The target was the CRISPR-associated endoribonuclease Cas2 from Peptoniphilus.

Target sequence: MQKDFLIKAKEDIFYEEKHLILIIYDIVDNKRRNKFFKLLSGYMISVQKSCFESHLTESEFEKLAYRIPFYIDKEEDNVRCYKLSAHGKVYNFGSEKNDAIEDIVIF

Starting minibinder sequence: MRRFKNADEALAYFEELARTGKDSDAKVDEVYPAYSAKQLRALAILLLRRKGKDSELVRFAVRLYQEALRREREEQQ

Nothing reported here was measured: every structure and every outcome is a computed prediction.

In the first round, Phe4Leu + Leu48Val was predicted to be damaging relative to the starting design, which remained the template. The binder's Phe4 had rested against target Phe107. Its Leu48, in helix 3, had lain against target Ile24 and Tyr82 while making backbone hydrogen bonds to Arg80 and Tyr82. The variant could not be placed reliably on the target. Both edits shortened a hydrophobic side chain, so poorer packing was a plausible cause, though neither could be blamed individually.

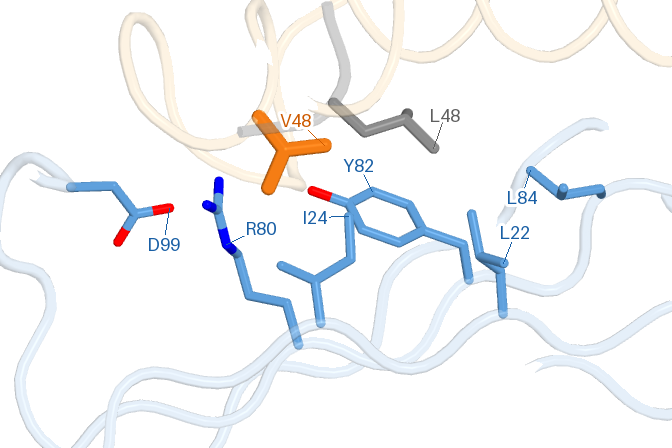
Leu48Val laid onto the earlier pose near target Ile24, Arg80 and Tyr82, with the old side chain in gray, the new one in orange and target residues in blue. The close-ups each come from a single predicted structure, whose polar contacts are dashed; the description keeps to bonds found in a majority of the models.

Ala7Ser + Val62Ser came next and was predicted to be advantageous, giving a new template. In helix 1, Ala7 had sat against target Phe107, whereas serine only grazed Phe107 and Glu102. In helix 4, Ser62 preserved the valine's contact with target Leu84 and added a hydrogen bond to that residue's backbone. A small hydroxyl may suit a site where the target's main chain is accessible, although the two edits were not tested separately.

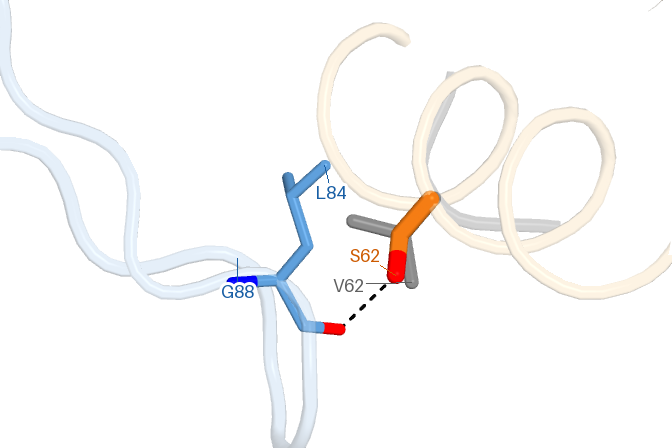
Val62Ser beside target Leu84 and Gly88.

The single edit Gln39Phe was predicted to be damaging and was discarded. The glutamine, in helix 3, had only brushed target Ile106, while the phenylalanine lay against both Ile106 and Phe107. Elsewhere, however, binder Gly52 lost its backbone hydrogen bond to target Tyr82. The bulky ring may have shifted the binder, gaining local packing at the expense of a bond to the target's strand.

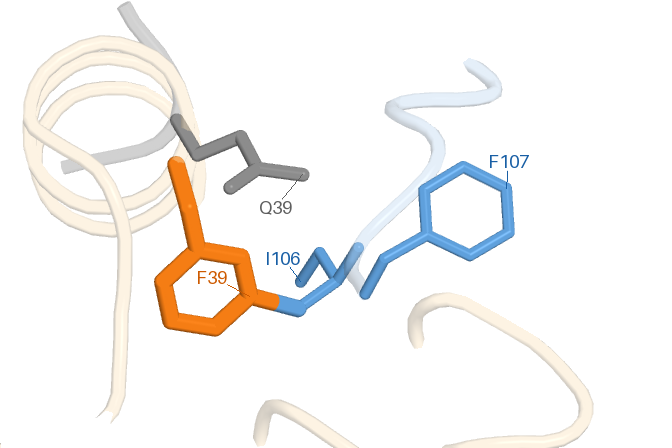
Gln39Phe beside target Ile106 and Phe107.

For Ser7Asp + Leu69Asn the prediction was severely damaging, and the template stood. Ser7 had been at the fringe of target Glu102 and Phe107, and Leu69, in helix 4, had covered target Leu20. No dependable complex emerged for the variant. Aspartate could have been repelled by Glu102, and asparagine would be a poor partner for a leucine, but either or both might have been responsible.

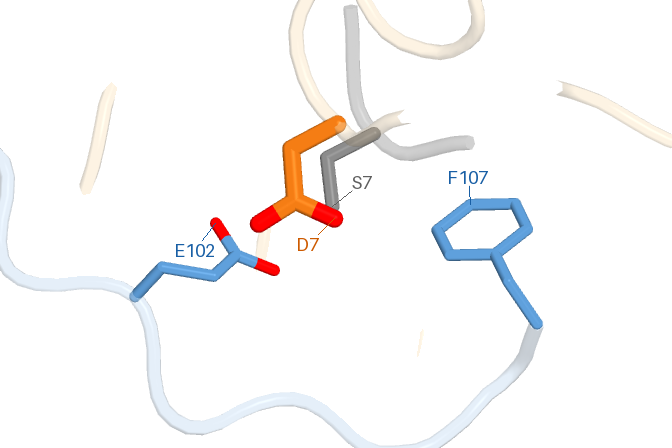
Ser7Asp laid onto the earlier pose near target Glu102 and Phe107.

Round five introduced Ala42Gln, which was predicted to be tolerated, without benefit, and was not kept. From helix 3, the alanine had made marginal contact with target Gln48, Ile104 and Ile106. The longer glutamine settled against Ile106, suggesting that the site had room for a larger residue but gained little from that packing.

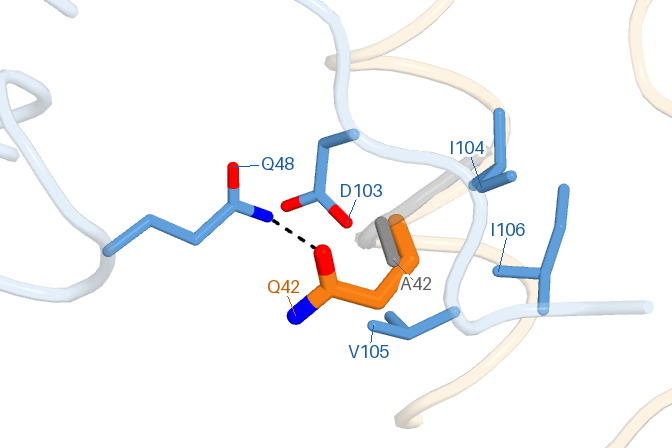
Ala42Gln among target Gln48, Ile104 and Ile106.

Ser7Ala + Ala26Arg + Gln66Leu was rejected after being predicted to be highly damaging. The first edit restored the starting residue near target Phe107, and the second placed a long, charged side chain at a helix 2 position with no stable target contact. The third made a polar helix 4 residue hydrophobic at the margin of target Leu20, Leu84 and Ser85. The variant's placement was uncertain, and the template's sparse contacts at these positions did not explain so large an effect.

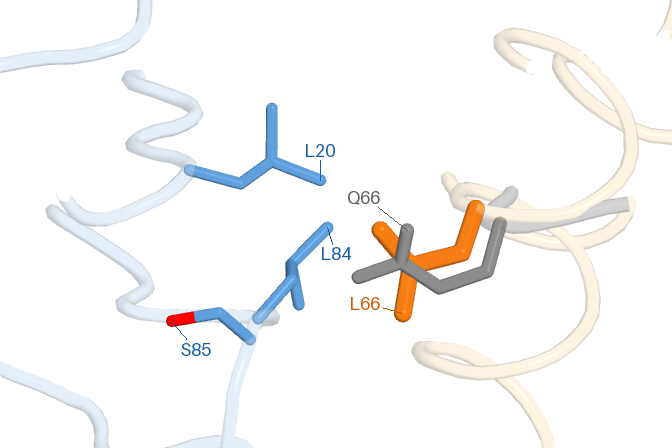
Gln66Leu laid onto the earlier pose near target Leu20, Leu84 and Ser85.

The combination Arg41Met + Arg50Met + Leu69Arg was also predicted to be very damaging, leaving the template unchanged. In helix 3, Arg41 had formed a salt bridge with target Glu53, and Arg50 another with target Glu102. Methionine could supply neither, and Leu69Arg put a charge where the binder had met the hydrophobic Leu20 of the target. No binding mode was modelled with confidence, and this round alone could not separate the causes.

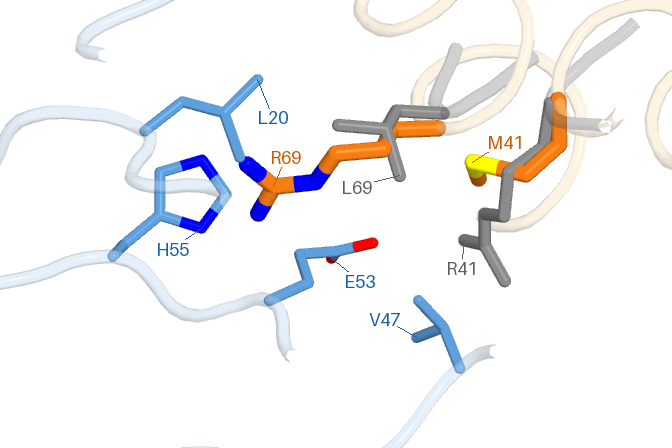
Arg41Met and Leu69Arg laid onto the earlier pose near target Leu20, Val47, Glu53 and His55.

Taken alone in round eight, Arg41Met was predicted to be severely damaging and was dropped. The binder again lacked a well-defined position on the target. Methionine retains much of arginine's length but has no charge, so the salt bridge to target Glu53 was probably the essential feature. This edit would have sufficed to explain the preceding round, leaving the effects of Arg50Met and Leu69Arg unknown.

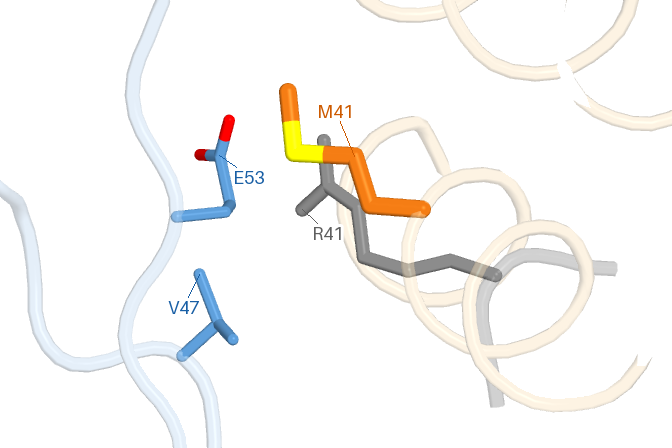
Arg41Met beside target Val47 and Glu53.

Ala42Gly was predicted to be tolerated, with no real change, so the template retained alanine. Glycine stayed in faint contact with target Gln48 and Ile104 but no longer reached Ile106, while binder Arg49 gained packing against Ile104. Since both enlarging and removing the side chain had been neutral, size seemed to matter little at position 42.

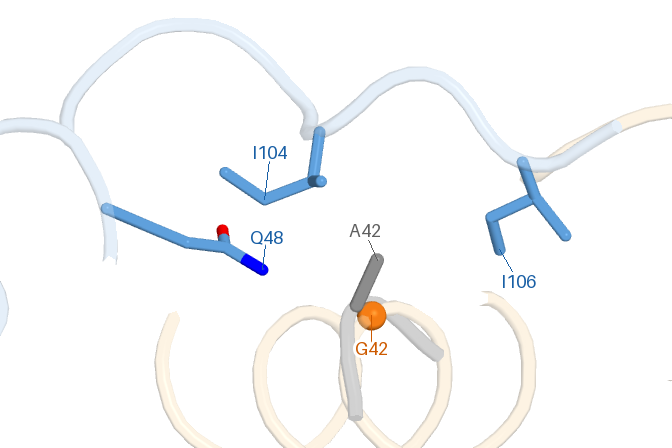
Ala42Gly near target Gln48, Ile104 and Ile106.

Round ten combined Ser36Asn + Ala42Ser + Lys53Gln, which was predicted to be advantageous, and all three edits entered the template. Binder loop position 36 had no persistent target contact before or after. Ser42 formed a hydrogen bond to target Gln48, which alanine, glutamine and glycine had not provided. In the loop after helix 3, Lys53 gave up a salt bridge with target Glu96, and its replacement lightly touched Arg80, Asn92, Glu96 and Asn98. The serine's bond was a plausible source of the gain, though it was not isolated. The lysine's salt bridge, unlike that of Arg41, appeared dispensable.

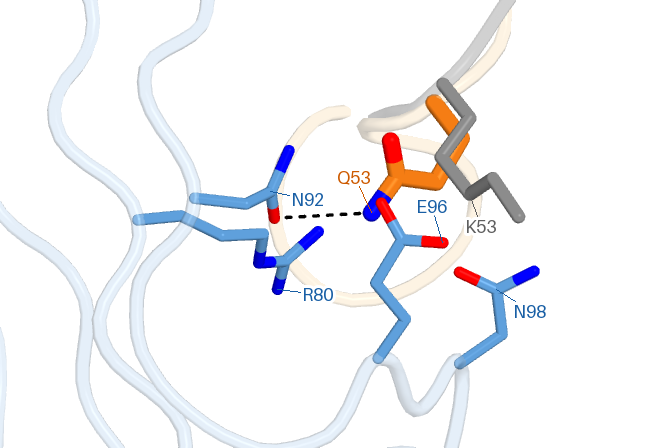
Lys53Gln near target Arg80, Asn92, Glu96 and Asn98.

An advantageous effect was predicted for Val58Ile, which was carried forward. The valine, in helix 4, had nestled against target Tyr82 and Gly88. Isoleucine kept those contacts and extended to Val90, while binder Leu48 gained contact with target Leu84. As this was the only edit, the gain belonged to it, most likely because one extra carbon filled the hydrophobic patch more completely.

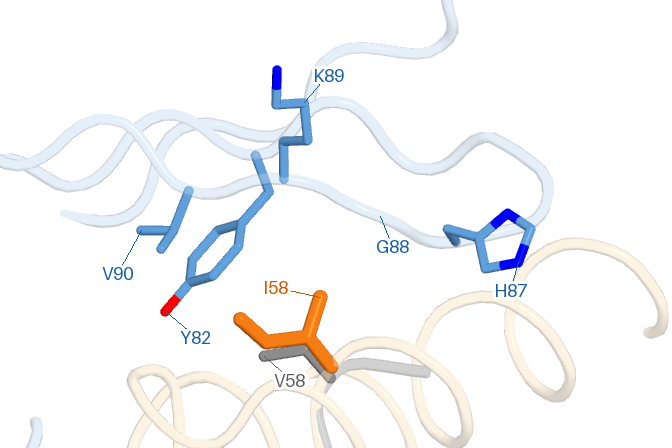
Val58Ile beside target Tyr82, Gly88 and Val90.

Ser7Lys + Gln53Leu + Arg59Gln was predicted to be strongly damaging and was set aside. Ser7 had by then been resting on target Phe107, whereas lysine reached Ile101 and Ile104 and bonded to the backbone of Ile101. Leu53 exchanged the glutamine's light contacts around target Arg80 and Asn92 for a glancing one with Tyr82. In helix 4, Gln59 bonded to the backbone of target Ala86, which arginine had only skimmed.

Further contacts appeared, including a backbone bond from binder Arg50 to target Arg80. However, binder Leu43 moved from target Ile106 to Phe107, Leu48 left target Ile24, and Gly52 lost its bond to target Tyr82. The pattern suggested a displaced binder whose new contacts did not compensate for the old.

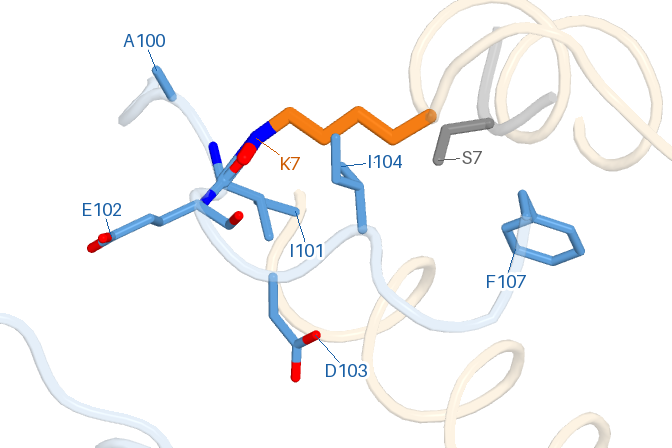
Ser7Lys near target Ile101, Ile104 and Phe107.

With Arg49Gln + Arg50Phe, the predicted effect was again severely damaging, and neither edit was retained. Arg49, in helix 3, had lain along target Ile24 and Ala100 and hydrogen-bonded to the backbone of target Lys49, while its own backbone bonded to Arg80. Arg50 had been only loosely associated with target Asp99. The variant yielded no trustworthy complex. Losing the reach and hydrogen-bond donors of Arg49 seemed the likelier cause, but an effect of the phenylalanine could not be excluded.

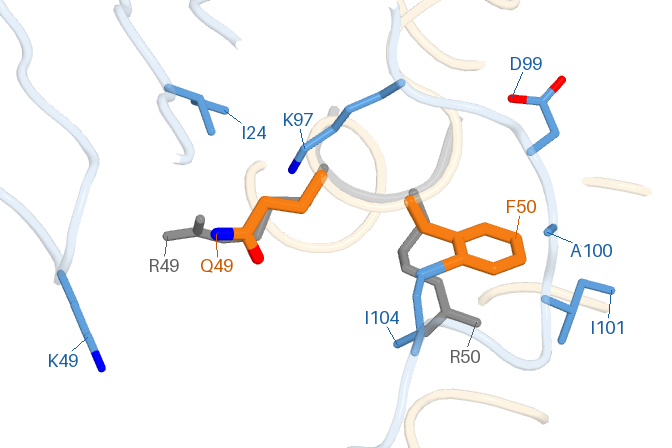
Arg49Gln and Arg50Phe near target Ile24, Lys49, Asp99 and Ala100.

Round fourteen tested Phe4Ala + Arg50Ala + Arg59Glu, which was predicted to be damaging and did not replace the template. Ala4 kept only a trace of the aromatic contact with target Phe107. Ala50 met target Ile101 instead of brushing Asp99, and Glu59 lost the slight contact with target Ala86. Beyond the edited sites, binder Ser42 lost its bond to target Gln48, and binder Leu43 and Leu48 parted from target Ile106 and Leu84, respectively. The interface seemed to have loosened broadly, with no single edit clearly responsible.

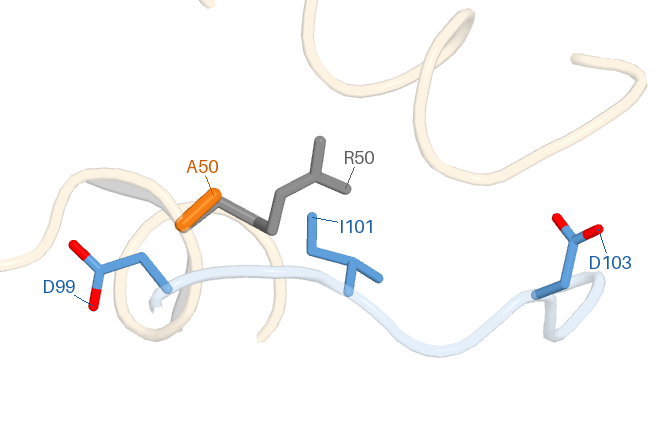
Arg50Ala near target Asp99, Ile101 and Asp103.

The pair Tyr32Met + Leu57Ile was predicted to be advantageous and became part of the template. Neither position, in helices 2 and 4 respectively, engaged the target consistently before or after, and binder Leu48 even lost its contact with target Leu84. The contacts therefore did not explain the gain, which might have arisen within the binder's own fold.

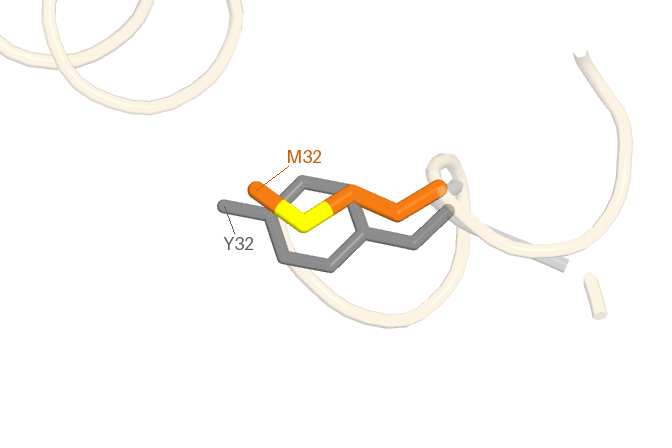
Tyr32Met, with no target residue close enough to be drawn.

Ser55Pro + Glu56Lys was predicted to be tolerated but brought no improvement, and it was not adopted. Both positions lay at the start of helix 4, where proline is often accommodated, and neither held a lasting contact with the target. Binder Arg49 acquired packing and a salt bridge with target Asp103, without apparent benefit.

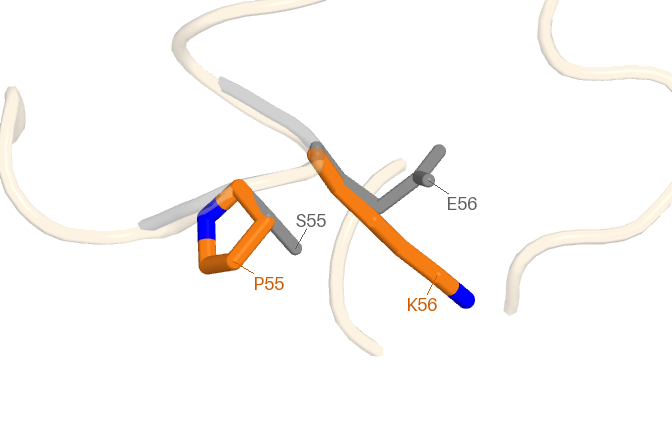
Ser55Pro and Glu56Lys, with no target residue near enough to be drawn.

In round seventeen, Gln39Asn + Gln66Ser was predicted to be damaging, so both glutamines stayed. In this template, Gln39 hydrogen-bonded to the backbone of target Ile106, and Gln66 to that of target Leu84. Asn39 still lay against Ile106 but lost the bond, and Ser66 had no regular target contact. The shorter side chains were presumably unable to reach the main chain, although their separate contributions were unresolved.

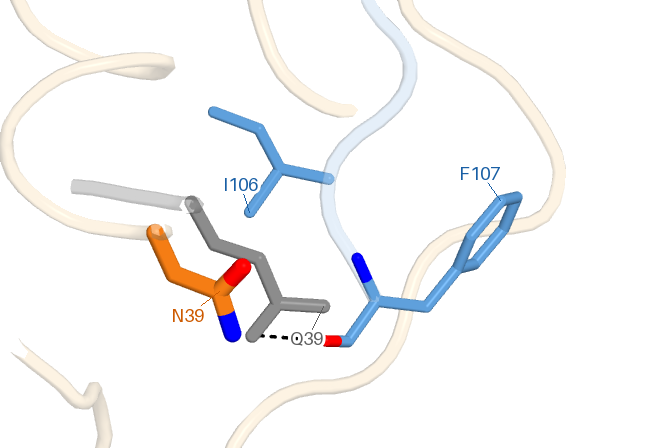
Gln39Asn beside target Ile106 and Phe107.

Arg3Lys + Lys51Leu was predicted to be tolerated, performing much like the template, which was retained. Neither the binder's N-terminal loop position 3 nor position 51, at the end of helix 3, contacted the target steadily in either form. Binder Arg49 lost a hydrogen bond to target Gln48 at no evident cost.

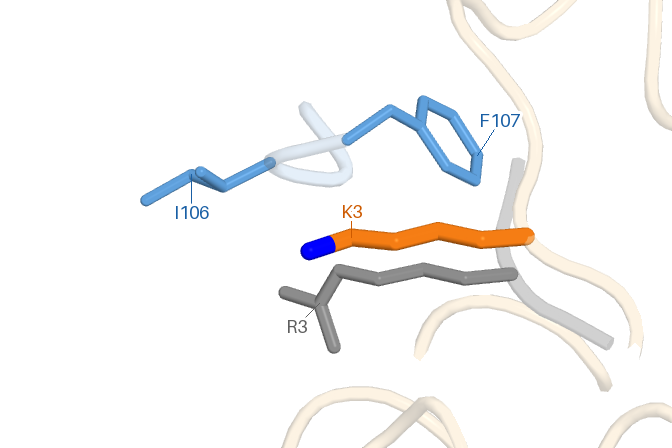
Arg3Lys with target Ile106 and Phe107.

The best design overall was thus the template from round fifteen, carrying Ala7Ser + Tyr32Met + Ser36Asn + Ala42Ser + Lys53Gln + Leu57Ile + Val58Ile + Val62Ser. It was predicted to be far better than the starting design, and its interface was modelled with confidence.

Final minibinder sequence: MRRFKNSDEALAYFEELARTGKDSDAKVDEVMPAYNAKQLRSLAILLLRRKGQDSEIIRFASRLYQEALRREREEQQ

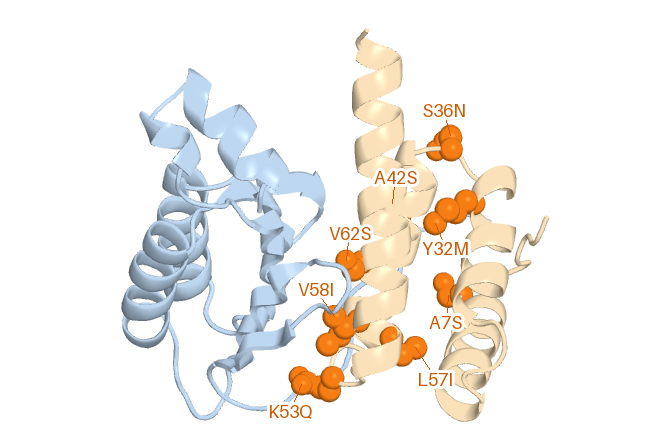
The final complex, with the target in pale blue, the binder in pale orange and the side chains that differ from the start as orange spheres.

Taken together, the predictions favored a binder that held the target's strands with helices 3 and 4. The clearest requirement was arginine at binder position 41, paired with target Glu53. The predictions also favored keeping Arg49, which spanned target Ile24, Gln48 and the Lys49 backbone, although it was never edited alone. Hydrophobic side chains suited the adjoining surface: binder Leu48 on target Ile24 and Tyr82, Ile58 on Tyr82, Gly88 and Val90, and Leu69 on Leu20. Among these, only the advantage of isoleucine over valine at 58 was isolated. Binder Phe4 covered target Phe107, while the unedited Ile45 met target Gln48 and Cys51, and Tyr65 combined packing on target Leu20, Leu22 and Leu84 with a hydrogen bond to Glu53.

Around this core, the favored designs carried neutral polar residues of suitable length. Serines at binder positions 42 and 62 bonded to target Gln48 and the backbone near Leu84 and Ser85, while glutamines at 39, 53 and 66 reached the Ile106 backbone, Asn92 and the Leu84 backbone, respectively. The predictions argued against replacing Arg41 with methionine or placing a bulky ring at 39. Less directly, they disfavored charge at 7, smaller residues at 4 and 48, polar residues at 69, and shortening the glutamines at 39 and 66. Additional contacts were no guarantee of predicted improvement, particularly when the backbone bond between binder Gly52 and target Tyr82 was lost.